The starting design is an antibody Fv against the T6SS transcription factor RovC-like DNA binding domain-containing protein from Alphaproteobacteria.

Target: MGQAIQAFLDKPPPGDTLTSYDREHMKLYMRLLDAERDGADWREAVRVLFGLDPDRDPVQCRSIHDAHLARAHWMTEQGYRDLVRESQRKG

Starting Fv: VH: EVQLVQSGAEVKKPGASVKVSCKASGYTFTHFSLYWVRQAPGQGLEWIGEILPSSGDTNFNEKFKSRATLTVDTSTSTAYLELSSLRSEDTAVYYCARAQSSGYWGQGTLVTVSS VL: DIQMTQSPSSLSASVGDRVTITCKASQNIDEALAWFQQKPGKAPKGLIRSADILLSGVPSRFSGSGSGTDFTLTISSLQPEDFATYYCQQQDGYPFTFGQGTKVEIK

All structures and binding outcomes here are predictions, with no measurements behind them. H: and L: mark the antibody's heavy and light chains, each numbered sequentially, and unprefixed residues belong to the target.

CDR-H1 and CDR-H2 lie along a target helix, with H:Phe32 against His73, Trp74 and Glu77, and H:Leu52 against Asp66 and Ala70. CDR-H3 and the light chain hold the loop from Pro14 to Thr17.

## Candidate 1

Predicted binding after H:N59S + H:S102K + L:I53V deteriorates sharply, and no reliable pose emerges. H:Asn59 only grazes Lys11, and L:Ile53 grazes Asp82 and Arg85, but H:Ser102 hydrogen-bonds to Asp16. A long lysine may not fit there despite its complementary charge, though the replacements can't be separated.

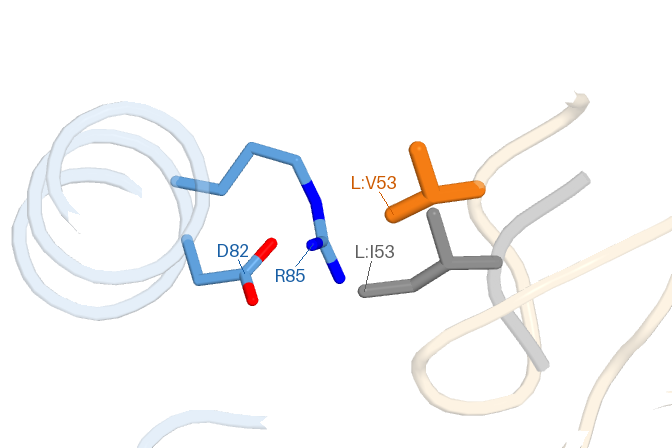
L:I53V near Asp82 and Arg85, with the old side chain gray, the new one orange and target residues blue. In every panel, a dashed line is a polar contact in that particular model; some don't hold up in repeat predictions, and the text doesn't count them.

## Candidate 2

The H:D57S + L:Q91D variant is predicted to underperform the incumbent badly. H:Asp57 hydrogen-bonds to Ser63, while L:Gln91 rests on Gly15 and bonds to the Asp16 backbone. The variant can't be placed confidently, perhaps because it puts a carboxylate beside acidic Asp16.

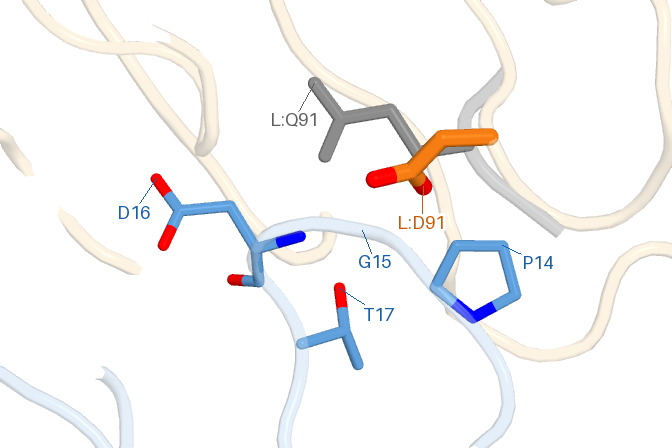
L:Q91D overlaid on the earlier pose, beside Pro14 through Thr17.

## Candidate 3

What H:N59Q + L:L33H does to modelled binding is improve it, making this the incumbent. Before and after, H:59 only brushes Lys11 and L:33 only brushes Thr17. The gain may be indirect: Lys11 now forms a salt bridge with H:Glu50 and both packs against and hydrogen-bonds to L:Tyr94. Neither replacement can be credited alone.

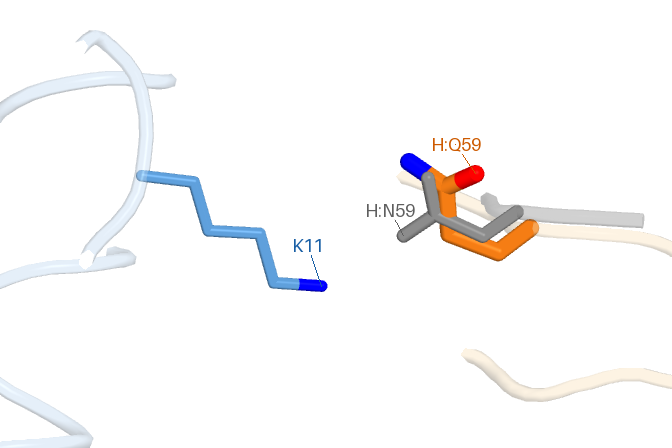
H:N59Q beside Lys11.

## Candidate 4

L:I53R + L:Q91F is probably far looser than the incumbent, and its placement is uncertain. L:Ile53 now leans on Arg85, where another arginine could be repelled. Phenylalanine at L:91 also lacks the amide that glutamine offers the Asp16 backbone.

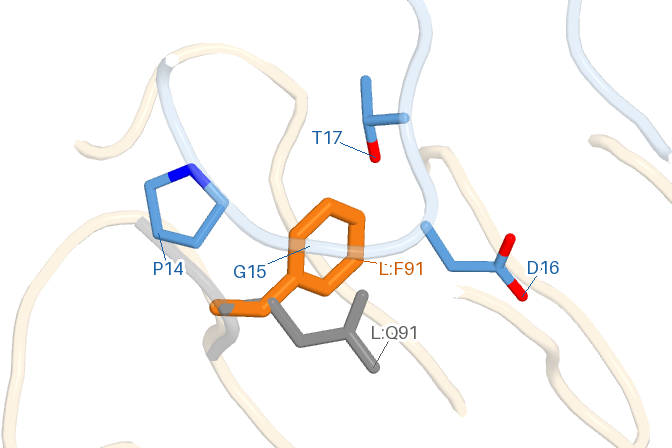
L:Q91F overlaid on the earlier pose, beside Pro14 through Thr17.

## Candidate 5

Next to the incumbent, H:L52Y is expected to bind much worse. Leucine sits against Asp66 and Ala70. Tyrosine keeps Ala70 but trades Asp66 for Ala67 and Lys11, and Lys11 leaves H:Glu50 and L:Tyr94 to pair with H:Asp57. The ring seems a poor match for this spot, disturbing its neighbours.

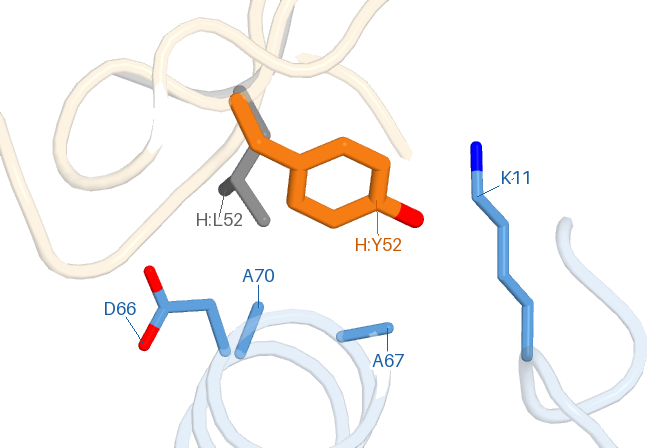
H:L52Y with Lys11, Asp66, Ala67 and Ala70.

## Candidate 6

Computed binding after H:F32W deteriorates severely. Phenylalanine nestles against His73, Trp74 and Glu77, whereas tryptophan finds no lasting contact. The pose shifts and L:Ile53 loses Arg85, suggesting that the larger ring doesn't fit the site.

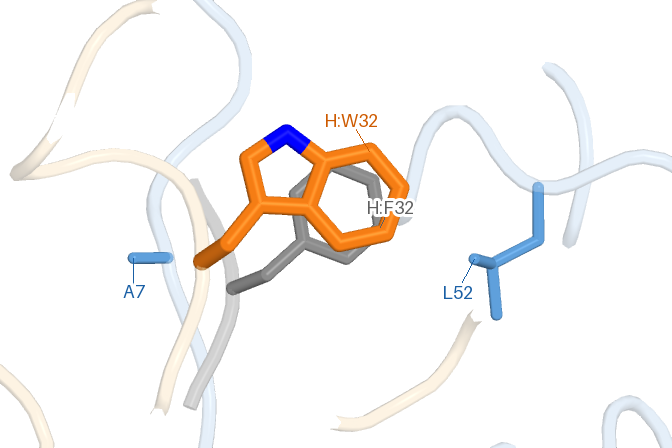
H:F32W with the old binder overlaid on the new pose, showing the target's Ala7 and Leu52.

## Candidate 7

The H:F32Y + L:Y94K variant falls far below the incumbent in the predictions, with no dependable pose. It adds a hydroxyl to the ring against His73, Trp74 and Glu77, and puts a positive charge where L:Tyr94 meets Pro14 and the likewise positive Lys11. Either could be responsible.

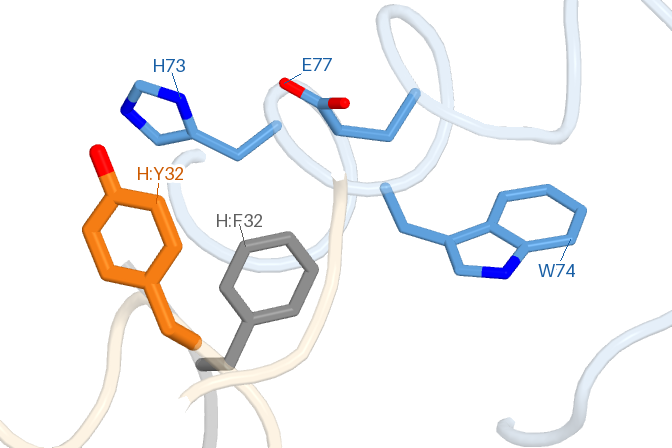
H:F32Y with His73, Trp74 and Glu77.

## Candidate 8

H:F32L reduces predicted binding relative to the incumbent. Leucine keeps His73 and Trp74 but misses Glu77, and L:Ile53 again loses Arg85. The drop is milder than with tryptophan, so a smaller hydrophobe seems to fit while covering less of the surface than phenylalanine does.

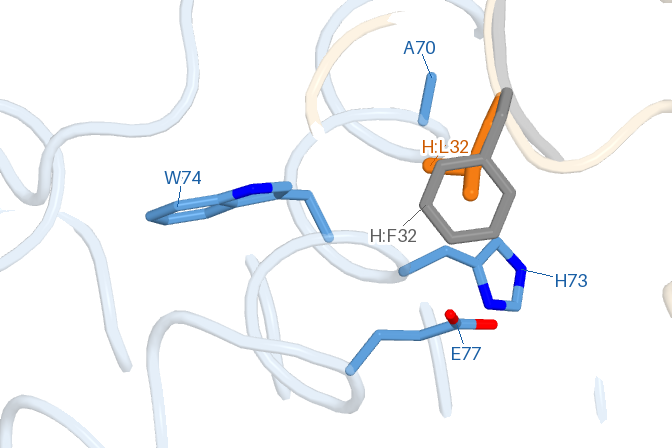
H:F32L with Ala70, His73, Trp74 and Glu77.

## Candidate 9

H:S54W is probably much looser than the incumbent. The serine lies against Asp66 and hydrogen-bonds to it, while its backbone bonds to Arg62. Tryptophan gives no credible pose, plausibly because it removes the hydroxyl and crowds the helix.

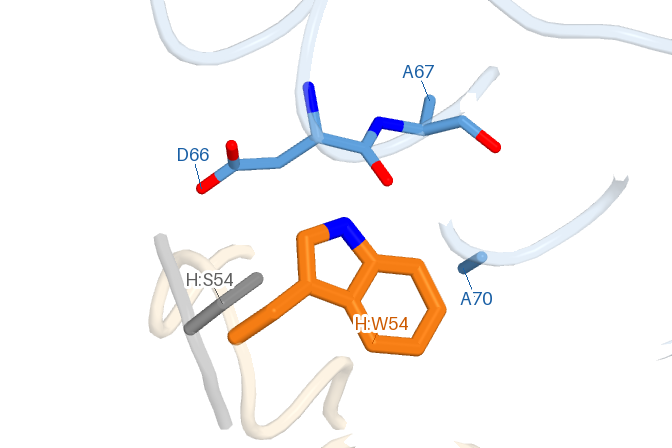
H:S54W overlaid on the earlier pose, near Asp66, Ala67 and Ala70.

## Candidate 10

Compared with the incumbent, H:H31N + H:D57I is predicted to bind far worse, and its position is unresolved. H:His31 hydrogen-bonds to Glu36 and His73 and lies against the latter, which a shorter asparagine may not manage. Isoleucine's side chain can't reproduce the hydrogen bond from H:Asp57 to Ser63.

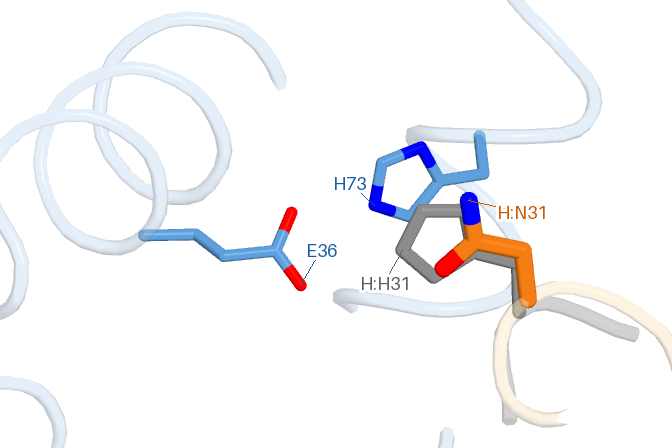
H:H31N overlaid on the earlier pose, near Glu36 and His73.

## Candidate 11

Modelled binding after H:L52S + H:R98L deteriorates steeply, leaving no trustworthy pose. Serine offers little of leucine's packing against Asp66 and Ala70, and removing H:Arg98 takes away the salt bridge to Glu77. Both losses could contribute.

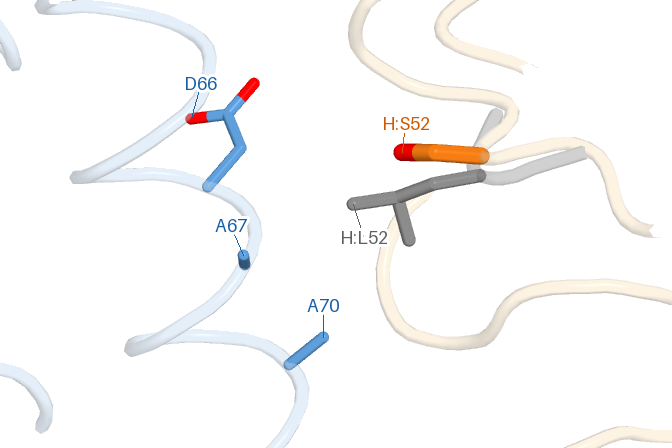
H:L52S overlaid on the earlier pose, near Asp66, Ala67 and Ala70.

## Candidate 12

The H:S102T variant is predicted to outperform the incumbent and takes its place. Threonine keeps serine's hydrogen bond to Asp16 and adds a backbone bond that the incumbent lacks. L:Arg49 gains a salt bridge to Asp16, although H:Phe32 loses His73. Branching may steady the loop while keeping a short, hydroxyl-bearing side chain.

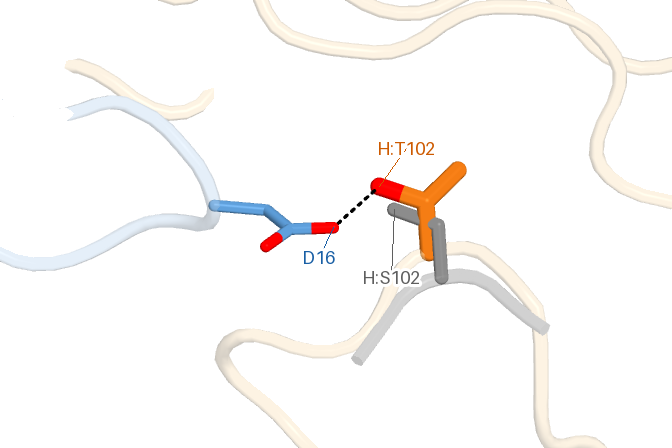
H:S102T beside Asp16.

## Candidate 13

H:S101R + L:R49Q greatly reduces expected binding, with no settled pose. H:Ser101 only skims Asp16, but framework residue L:Arg49 forms salt bridges with Asp16 and Asp82 and hydrogen-bonds to Gln78 and the Asp16 backbone. Losing its charge probably outweighs any relief from nearby Arg85, though the added bulk at H:101 may also hurt.

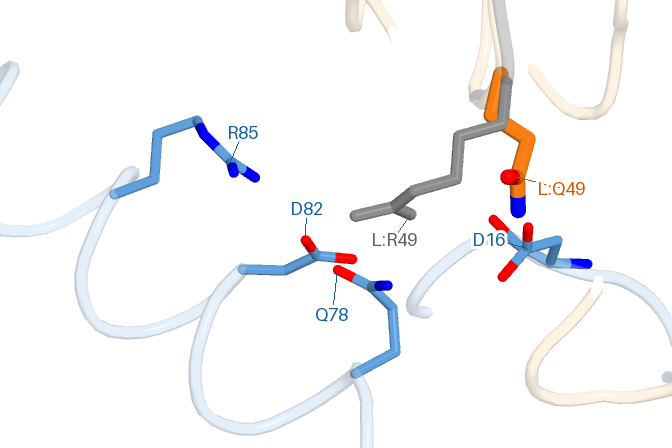
L:R49Q overlaid on the earlier pose, with Asp16, Gln78, Asp82 and Arg85.

## Candidate 14

H:D57S + L:S50H is probably far looser than the incumbent and can't be positioned reliably. Serine may be too short to reach Ser63 as H:Asp57 does, and L:Ser50 sits against Thr17, where histidine may not fit. Every variant that replaces H:Asp57 fares poorly, but always alongside another change.

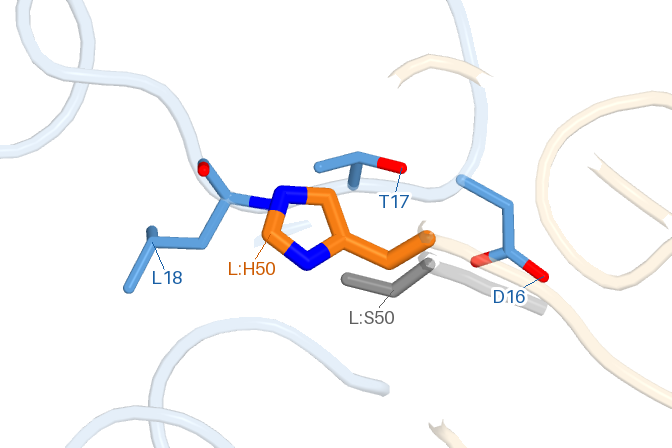
L:S50H overlaid on the earlier pose, with Asp16, Thr17 and Leu18.

## Candidate 15

Next to the incumbent, H:Q100G + H:Y104L + L:D92Y binds better in the model, so it is carried forward. Glycine gives up glutamine's packing on Gly15 and Trp74 but keeps the backbone hydrogen bond to Trp74, and H:Phe32 regains His73. H:104 has no lasting target contact and L:92 only grazes Pro14, before or after. These contacts don't clearly explain the gain or assign it to one replacement.

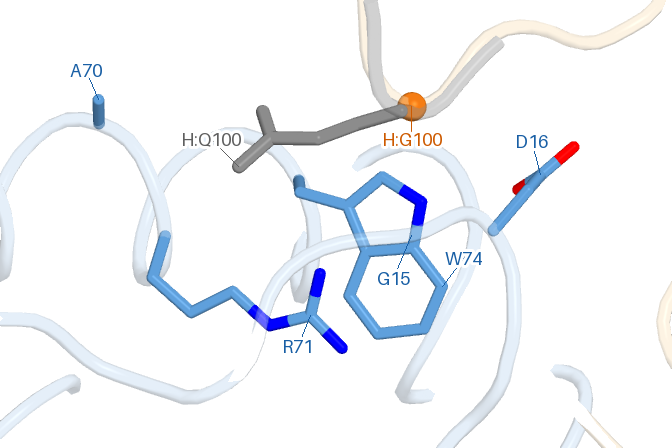
H:Q100G with Gly15, Asp16, Ala70, Arg71 and Trp74.

## Candidate 16

Predicted binding after H:L52I + L:S50T + L:I53P deteriorates heavily, and no convincing pose remains. The original residues rest against Asp66 and Ala70, Thr17, and Arg85, respectively. Branching next to the backbone may spoil the fit at H:52 or L:50, and proline may distort CDR-L2.

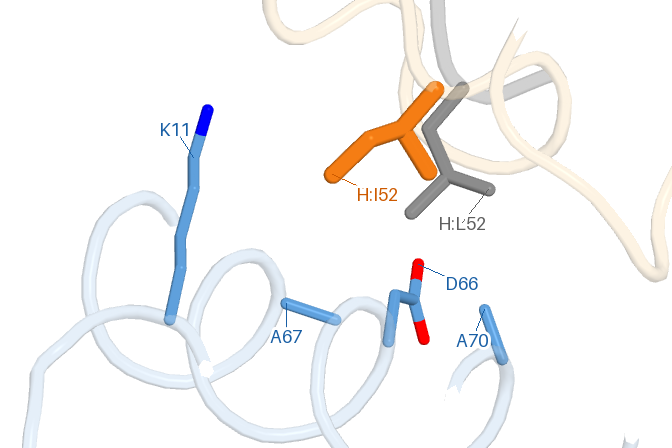
H:L52I with Lys11, Asp66, Ala67 and Ala70.

## The resulting design and what the target wants

The best design is candidate 15, carrying H:N59Q + H:Q100G + H:S102T + H:Y104L + L:L33H + L:D92Y, and it is predicted to bind far better than the start.

Final Fv: VH: EVQLVQSGAEVKKPGASVKVSCKASGYTFTHFSLYWVRQAPGQGLEWIGEILPSSGDTQFNEKFKSRATLTVDTSTSTAYLELSSLRSEDTAVYYCARAGSTGLWGQGTLVTVSS VL: DIQMTQSPSSLSASVGDRVTITCKASQNIDEAHAWFQQKPGKAPKGLIRSADILLSGVPSRFSGSGSGTDFTLTISSLQPEDFATYYCQQQYGYPFTFGQGTKVEIK

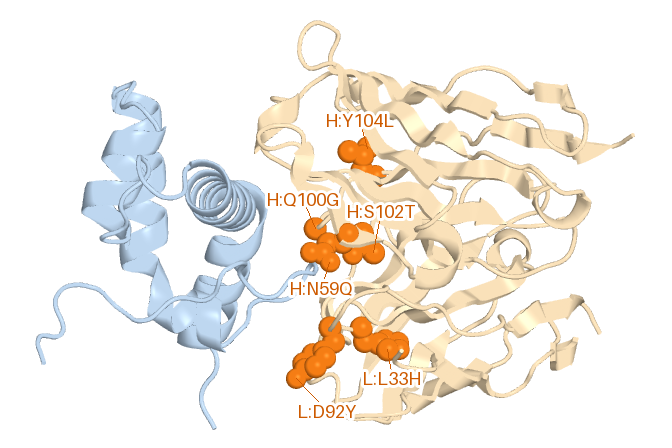
The whole final complex, with the target pale blue, the binder pale orange and side chains that differ from the start as orange spheres.

Its interface is modelled confidently. L:Asp52 now pairs with Arg85, while the Lys11 contacts gained in candidate 3 no longer feature.

Along the helix, the predictions favor close-fitting side chains: phenylalanine at H:32, leucine at H:52 and a small hydroxyl at H:54. They also favor keeping H:His31, H:Asp57 and H:Arg98 as polar partners for Glu36, Ser63 and Glu77, although these are only tested in combinations.

At the loop, they favor hydrogen-bond donors and positive charge around Asp16, supplied by H:Thr102, L:Gln91 and L:Arg49, with the aromatic L:Tyr94 and L:Phe96 against Pro14. Threonine at H:102 is the only gain traced to a single replacement, while H:100 appears to need only its backbone.

The clearest thing to avoid is extra bulk at H:32, H:52 or H:54. More tentatively, the predictions discourage removing salt bridges or placing like charges beside Lys11, Asp16 or Arg85.